Engineer: The target is a DUF4259 domain-containing protein from Limnoglobus roseus: MGSWGPEPWANDTASDWYDDLFEQTGFARRVEEAMRLDVSGDEETVRAAAYLVVVLARGTVWPGDRRAVLELAASKLQEMLDREDELDLPDHHLDRVREELQVLRDRLAGGRG

The starting nanobody, numbered sequentially along its chain, is: QVQLVESGGGLVQAGGSLRLSCAASESSFELILVGWFRQAPGPEREFVATIVVEFGVAYYRNSVKGRFTISRDNAKNTVYLQMNNMKPEDTAVYYCAAIAIPKGNLDILYHYWGQGTQVTVSS

Here is the predicted structure of the unmutated complex.
């Protein structure tokens, strides 16, 4: 029950956790809806949703079109960088956005989950 | 590495309340999600509630929404599950669970489980 490797989707118990979470809460839909909000009015909400995609959109964890949700997250983070003067974000927030965007780009380029 | 220690289980009468605690200790890891699952005899282990650690956003199984509240005390690095208006069907072993990443490495996910705590709701 408690023994895990670094690949969570390779374990039957971990797969059950993700399936139940996503089915019982509409987790993927709620994260995607949050990401589609306007960054100028809801930047923290968009950031939180994109962060969850960075962490969870891999392997058999994320239901549906994983590439599409990665592309959406990357586009929203890029939008924050493109509008940084308007959004007046602190430098340390921008540094985190750049790091997360790079992770998303690496996954999209590698074709892996 | 992450260690999870549950406490607060026990016997309660229907309509009563219990609060479960999950104390997390970690070194070189960032906790992403911390939550609770439960398992009764026979049925599959089922999701109960989770909290997104960074942002404090909570998600609940529909059957517990409005009765259970998950929260986090940053100072104690502890996640709580407040269970109110408990019903016999809430009887189960409750497991704390966490998803964590090594600090500085978003490509590796680790899963951790506590040992479980029994909750029994008598009618």
């Amino acid at each position: 029950m408690g023994s895990w490797g670094p690949e969570p989707w390779a374990n039957d118990t971990a797969s059950d956790w993700y399936d139940d979470l996503f089915e019982q809460t509409g987790f993927a839909r709620r994260v995607e809806e949050a990401m589609r909000l306007d960054v100028s009015g809801d930047e923290e909400t968009v950031r939180a949703a994109a962060y969850l995609v960075v962490v969870l959109a891999r392997g058999t964890v994320w239901p549906g079109d994983r590439r599409a949700v990665l592309e959406l997250a990357a586009s929203k983070l890029q939008e924050m960088l493109d509008r940084e003067d308007e959004l007046d974000l602190p430098d340390h927030h921008l540094d985190r956005v750049r790091e997360e965007l790079q992770v998303l780009r690496d996954r999209l380029a590698g074709g892996r989950g | 590495q992450v260690q999870l220690v549950e406490s607060g289980g026990g016997l309660v009468q229907a309509g009563g309340s219990l609060r479960l605690s999950c104390a997390a200790s970690e070194s070189s890891f960032e906790l992403i999600l911390v939550g609770w699952f439960r398992q009764a005899p026979g049925p599959e282990r089922e999701f109960v509630a989770t909290i997104v650690v960074e942002f404090g956003v909570a998600y609940y199984r529909n059957s517990v929404k409005g009765r259970f509240t998950i929260s986090r005390d940053n100072a104690k690095n502890t996640v709580y599950l407040q269970m109110n208006n408990m019903k016999p069907e809430d009887t189960a072993v409750y497991y704390c669970a966490a998803i964590a990443i090594p600090k500085g490495n978003l490509d590796i996910l680790y899963h951790y489980w506590g040992q479980g705590t029994q909750v029994t709701v008598s009618s």

Analyst: All structures and binding changes here are computed rather than measured, with each outcome reflecting how a structure prediction model rates that variant's interface.

Engineer: Round 1 mutates the nanobody with L33M in CDR1 and D107E in CDR3. What happens?

Analyst: The pair is predicted to improve binding and becomes the baseline. L33 only grazes target L56, whereas the longer, flexible methionine settles against target F27 and L52. Binder position 107 keeps its backbone hydrogen bond to target R58. The added hydrophobic contact is the likelier explanation, though neither mutation is tested alone.

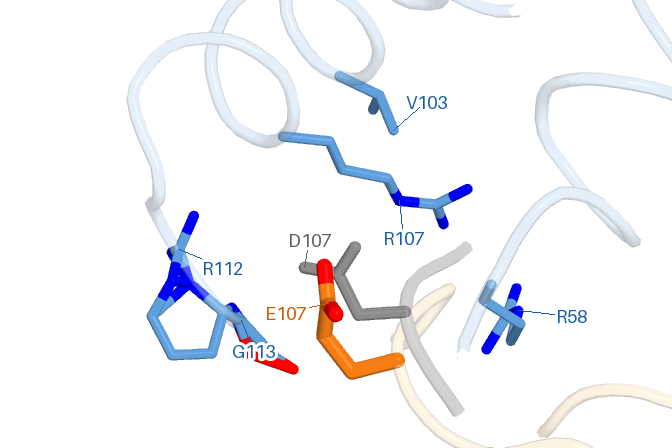
D107E near target R58, V103 and R107, with the old side chain gray, the new one orange and target residues blue. Only one of the repeated predictions is pictured each time, with dashes for its possible hydrogen bonds; the discussion ignores those that don't recur across predictions.

Engineer: Round 2 combines I32V in CDR1 with I108V and Y110P in CDR3.

Analyst: Predicted affinity falls sharply, and the model cannot place the nanobody reliably. In the baseline, I32 lies against target Y51 and V55, I108 brushes target P6 and R58, and Y110 rests on that P6. The valines each remove a carbon, while proline removes an aromatic ring and restricts the backbone, possibly reshaping CDR3.

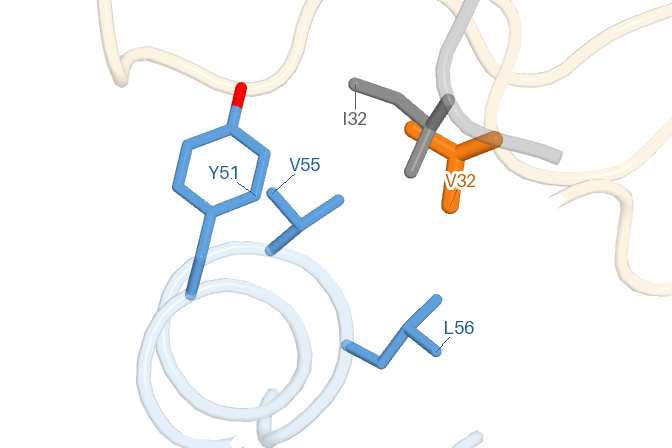
I32V beside target Y51, V55 and L56.

Engineer: What about E30Q in CDR1 and L109E in CDR3 for round 3?

Analyst: That variant is predicted to bind much worse, with no dependable arrangement to inspect. Binder E30 hydrogen-bonds to target Y51, which glutamine could in principle also do. L109 sits against target P8 and R58. Glutamate might seem a good partner for arginine, but it may bring charge to a spot that suits a nonpolar side chain.

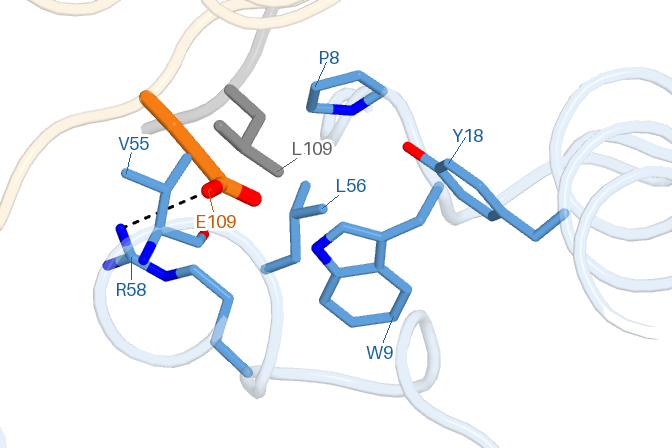
L109E among target P8, Y18, V55, L56 and R58.

Engineer: Round 4 brings F55I in CDR2 and H111Y in CDR3.

Analyst: Together they are predicted to impair binding severely, leaving the complex uncertain. The binder's F55 ring covers target R47, A48 and Y51, a surface that branched isoleucine may fit poorly. H111 contacts target P8, W17 and Y18 and hydrogen-bonds to Y18. The larger tyrosine may not preserve that geometry, so either mutation could be responsible.

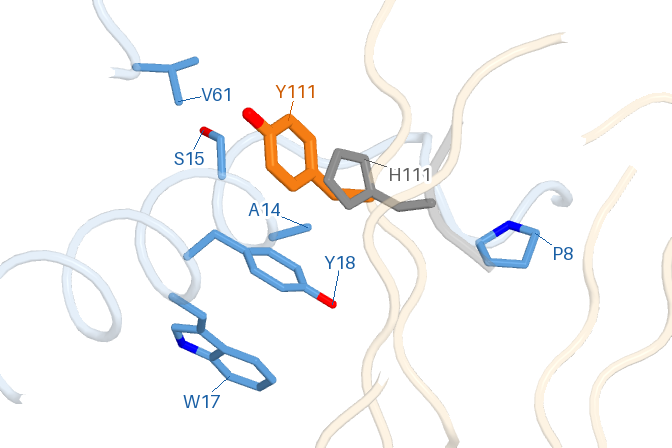
H111Y near target P8, A14, W17 and Y18.

Engineer: How do I32T and F55L fare in round 5?

Analyst: Predicted affinity drops steeply, and no convincing binding mode emerges. Both binder residues normally touch target Y51. Threonine puts a hydroxyl where I32 offers hydrocarbon, and leucine stays hydrophobic but lacks the flat face of F55. The pair plausibly weakens the grip on that target helix at two points.

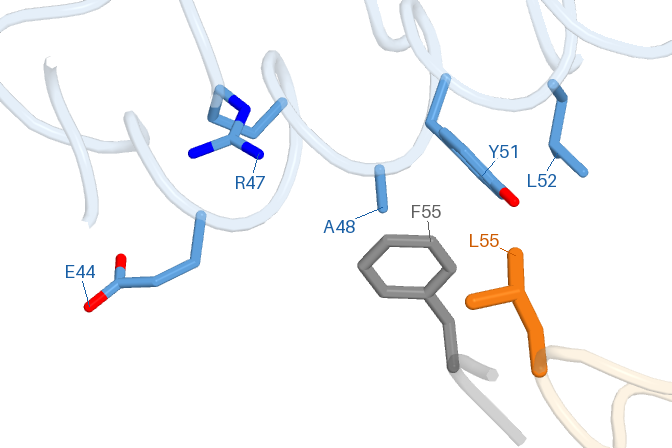
F55L next to target R47, A48, Y51 and L52.

Engineer: Round 6 has E30R, Y59D in CDR2 and L106F in CDR3.

Analyst: The trio is predicted to bind far worse, and its placement is unresolved. E30R reverses the charge of a hydrogen-bond partner of target Y51. Y59D swaps a ring lying against target F27, R30 and L52 for a small acid. L106 holds target R58 through its backbone, which phenylalanine could also do, so this says little about a ring at 106.

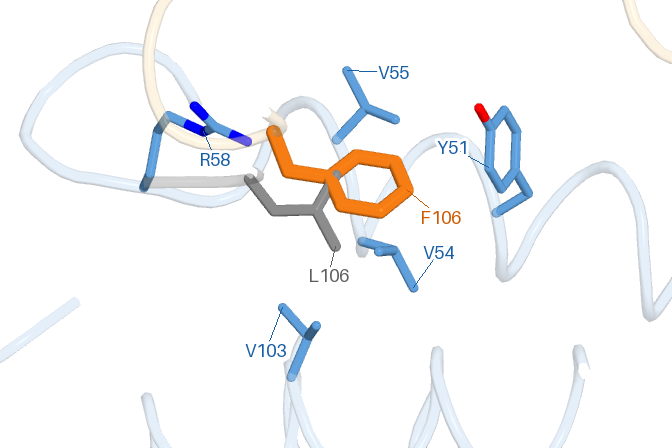
L106F near target Y51, V54, V55, R58 and V103.

Engineer: And E30D, Y59R and L109R in round 7?

Analyst: They are predicted to impair binding heavily, with no trustworthy structure. Aspartate keeps the charge of binder E30 but may fall short of target Y51. The new arginines replace residues that touch target arginines, R30 for position 59 and R58 for position 109, so repulsion could compound the loss of nonpolar contact.

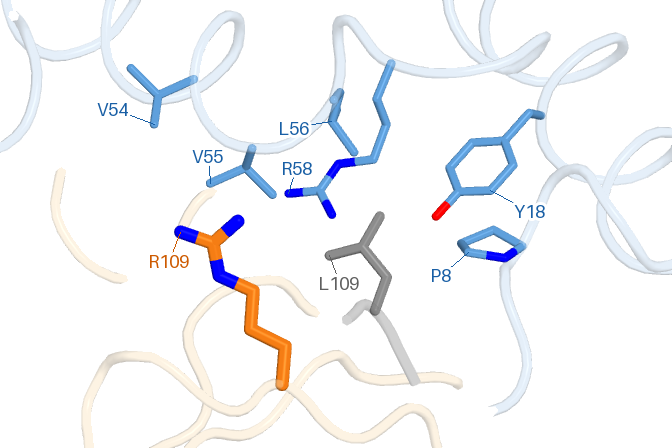
L109R, overlaid on the earlier design's pose, near target P8, V55, L56 and R58.

Engineer: Round 8 tries F55V, L109M and Y110R.

Analyst: Predicted affinity falls a long way, though here the new contacts can be read. Valine at binder position 55 loses target R47 and Y51 and only skims A48. M109 keeps target R58 and trades P8 for V55 and L56. R110 gives up target P6 and finds no stable partner.

Elsewhere, binder F47 loses its backbone hydrogen bond to target D20, and Y59 leaves target L52. Binder L106 and W113 gain target E100 and W9 respectively, and binder E44 no longer sits near the like-charged target D16. Those gains apparently cannot offset the losses, which include two aromatic rings.

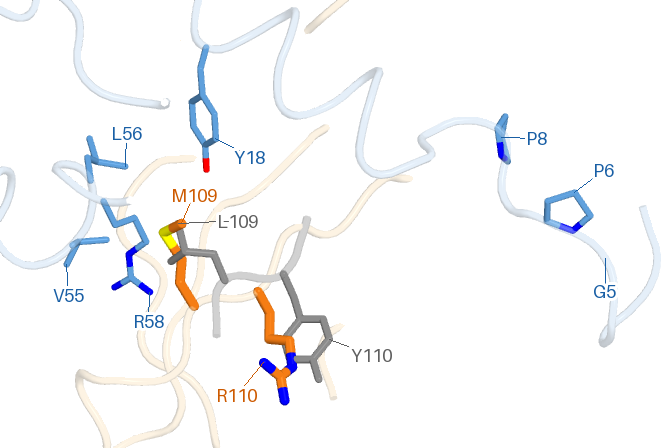
L109M and Y110R near target P6, P8, V55, L56 and R58.

Engineer: What do F55Y and L106D do in round 9?

Analyst: This variant is predicted to bind much worse, and the model settles on no clear complex. Tyrosine retains the ring that meets target R47, A48 and Y51. Aspartate is the more drastic change: the backbone bond from binder 106 to target R58 remains possible, but a charge now sits near the nonpolar target V54 and V103.

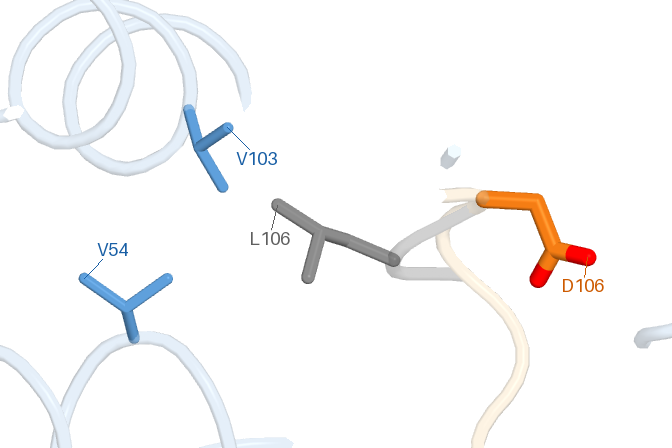
L106D, overlaid on the earlier design's pose, beside target V54 and V103.

Engineer: Round 10 takes F55Y, L106W and E107D.

Analyst: Predicted affinity rises, and all three enter the baseline. Binder Y55 keeps the phenylalanine's contacts and adds a hydrogen bond to target R47. W106 spreads across target Y51, V54, V55, R96, E99, E100 and V103, hydrogen-bonds to E99, and makes backbone bonds to target R58 and R107. Tryptophan suits such a mixed pocket, offering a broad nonpolar face and a hydrogen-bond donor.

Binder D107, the starting residue restored, still holds target R58 and now forms a salt bridge with target R107. Binder E54 also reaches target Y51, and the like-charge pairing of binder E44 with target D16 disappears. W106 shows the largest contact gain, but the credit cannot be separated. Since Y55 is accommodated here, L106D looks the likelier problem in round 9.

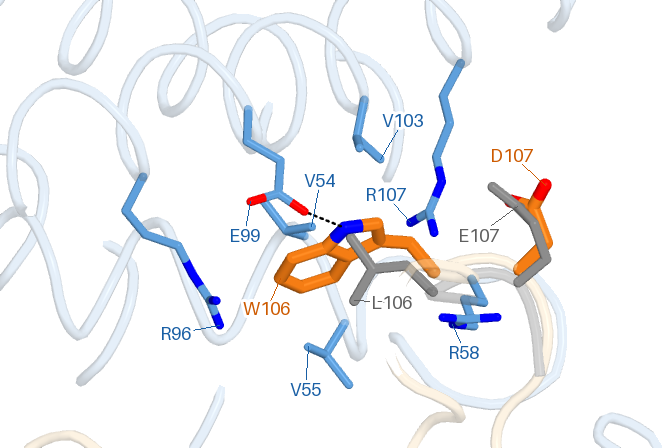
L106W and E107D among target V54, V55, R58, R96, E99, V103 and R107.

Engineer: Round 11 changes CDR3 with I99R and W106N.

Analyst: The two are predicted to impair binding drastically, and the docking becomes unreliable. Binder I99 nestles against target W17 and Y18, where arginine would introduce charge into an aromatic patch. Asparagine can hydrogen-bond but is probably too small to fill the space W106 occupies between the target's helices.

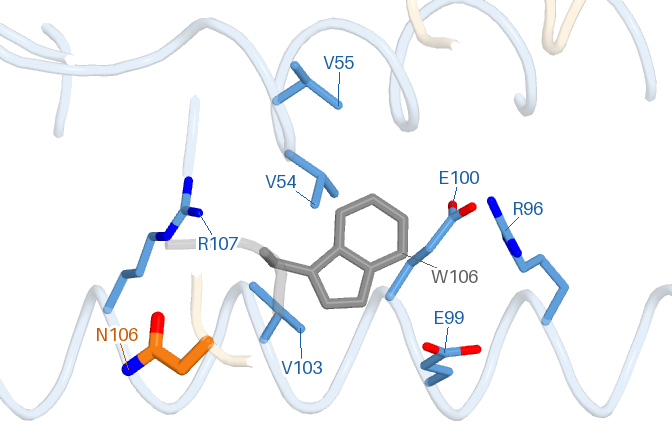
W106N, overlaid on the earlier design's pose, near target V54, R96, E99 and V103.

Engineer: Next is round 12, with L31W, I32H and Y55V.

Analyst: Predicted affinity plunges, with no well-defined complex. Binder L31 makes only glancing contact with target Y51, so tryptophan adds bulk with no evident pocket. Histidine makes the I32 contact with target Y51 and V55 more polar. Valine at binder 55 removes both the ring and the hydroxyl available to bond with target R47.

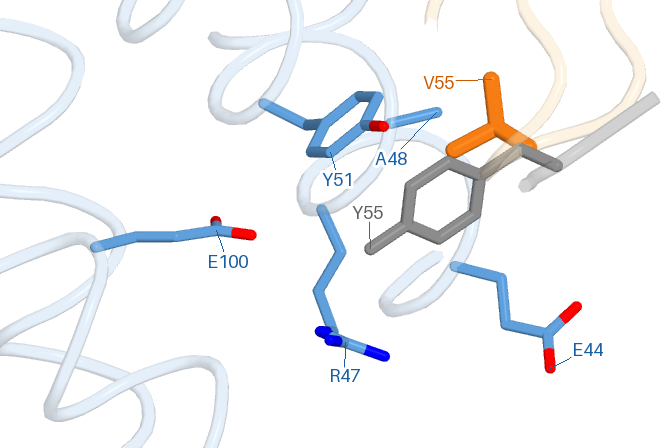
Y55V, overlaid on the earlier design's pose, near target R47, A48 and Y51.

Engineer: How does round 13 go, with E30R, I32F and Y55S?

Analyst: The nanobody is predicted to bind far worse and cannot be positioned with confidence. In this baseline, binder E30 forms a salt bridge with target R96 besides bonding to Y51, so arginine could turn attraction into repulsion. Phenylalanine may crowd the I32 site, and serine keeps a hydroxyl at 55 without tyrosine's reach or surface.

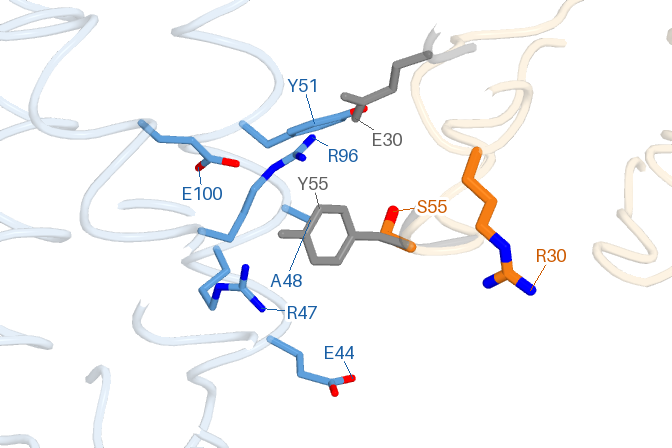
Y55S and E30R, overlaid on the earlier design's pose, near target R47, Y51 and R96.

Engineer: Round 14 pairs Y59R with Y112K in CDR3.

Analyst: A large fall in affinity is predicted, and the binding mode is unclear. Binder Y112 has only marginal contact with target P6, although it could support the nanobody's own fold. The contacts point more toward Y59R, which removes the ring from target F27 and L52 and puts positive charge by target R30.

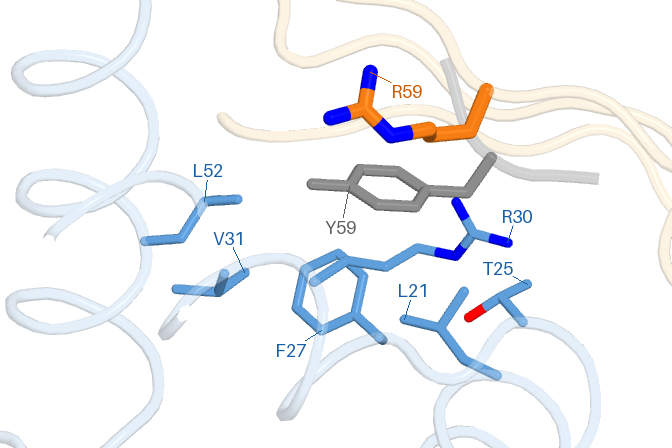
Y59R among target L21, F27, R30 and L52.

Engineer: What of I32L, T50N in CDR2 and Y112H in round 15?

Analyst: These are predicted to impair binding greatly, and no reliable structure results. Binder T50 and Y112 merely brush target L21 and P6 respectively, while leucine keeps the size and hydrophobicity of I32. Branching may matter against target Y51 and V55, but the contacts do not explain so large a drop.

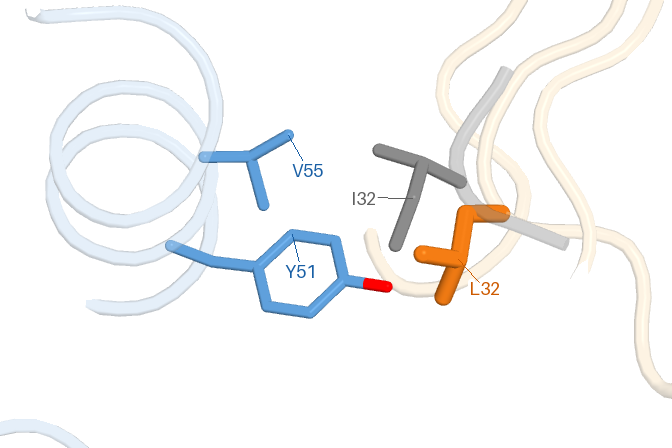
I32L, overlaid on the earlier design's pose, beside target Y51 and V55.

Engineer: Round 16 makes I99L and D107E.

Analyst: Predicted affinity is essentially unchanged, so the baseline stays. Leucine meets target W17 and Y18 as isoleucine does. Binder E107 retains both the backbone bond to target R58 and the salt bridge with target R107. Both sites seem to accept a close chemical relative.

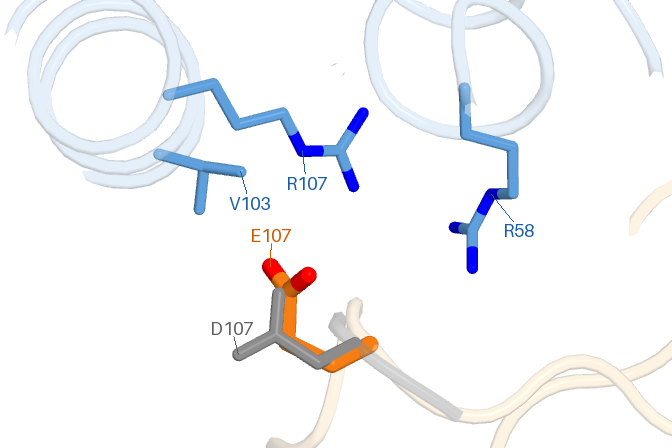
D107E near target R58, V103 and R107.

Engineer: Round 17 combines I32L with L109Y.

Analyst: The pair is predicted to bind much worse, with the complex left in doubt. Tyrosine may be too bulky where binder L109 leans on target R58. I32L also appears in round 15, which suggests that the contact with target Y51 and V55 is sensitive to shape, though the mutation is never isolated.

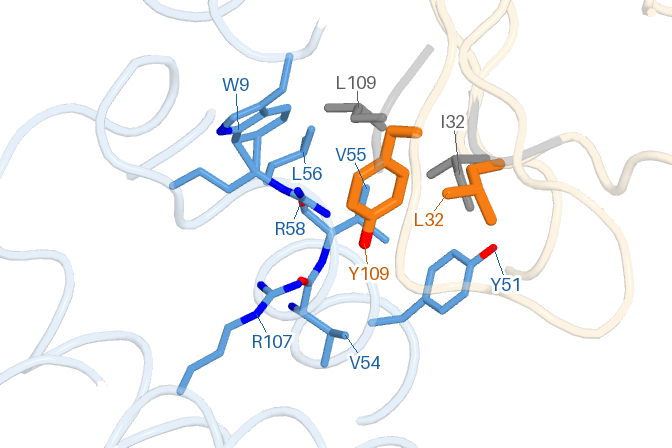
L109Y and I32L, overlaid on the earlier design's pose, near target Y51, V55, L56 and R58.

Engineer: And Y55F, I99L and W106P in round 18?

Analyst: Predicted affinity falls steeply, and the model finds no credible placement. Y55F removes the hydroxyl near target R47, but earlier baselines carry F55, and L99 is tolerated in round 16. Suspicion therefore rests on proline, which discards the broad W106 contacts and could distort the backbone that bonds to target R58 and R107.

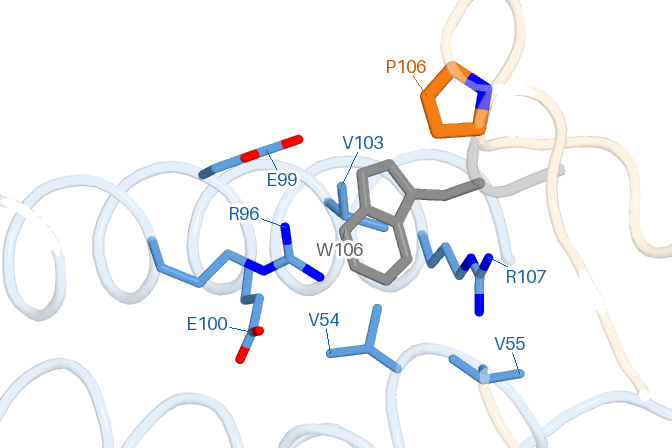
W106P, overlaid on the earlier design's pose, near target V54, E99, V103 and R107.

Engineer: Which design comes out best?

Analyst: The round 10 design, which differs from the start by L33M, F55Y and L106W. It is predicted to bind far better than the starting nanobody, with moderate confidence in the modelled interface. Its sequence is: QVQLVESGGGLVQAGGSLRLSCAASESSFELIMVGWFRQAPGPEREFVATIVVEYGVAYYRNSVKGRFTISRDNAKNTVYLQMNNMKPEDTAVYYCAAIAIPKGNWDILYHYWGQGTQVTVSS

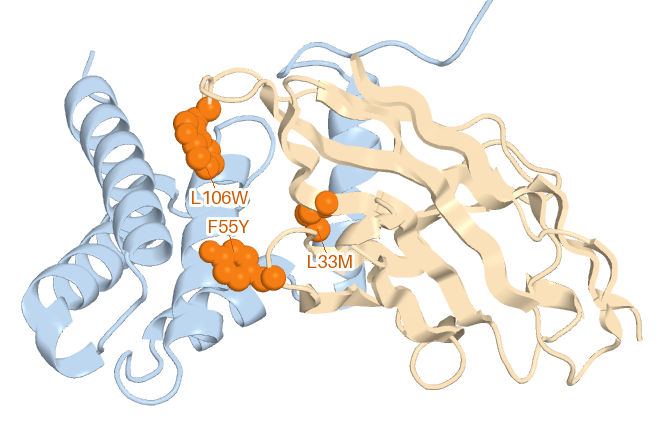
The final complex, with the target pale blue, the binder pale orange and side chains that differ from the start as orange spheres.

Engineer: So what does this target want from a binder?

Analyst: The predictions favor hydrophobic and aromatic coverage of its helices, edged with polar bonds. On the binder, that means tryptophan at 106 for the pocket around target V54, E99 and V103, an aromatic ring at 55 over target R47, A48 and Y51, and I32 against target Y51 and V55. Binder M33 and Y59 cover target F27 and L52.

Around target W17 and Y18, the predictions favor isoleucine or leucine at binder 99 alongside H111, with framework F37 and W113 also meeting W17. Acids at binder 30 and 107 complement target R96 and R107, binder L109 rests on target R58, and framework F47 and R61 engage target D20.

They disfavor variants that lose the ring at binder 55 or 59, put small polar residues or proline at 106, alter I32, or add positive charge near the target's arginines. Because every round combines mutations, these preferences are inferences, and the part each single residue plays remains uncertain.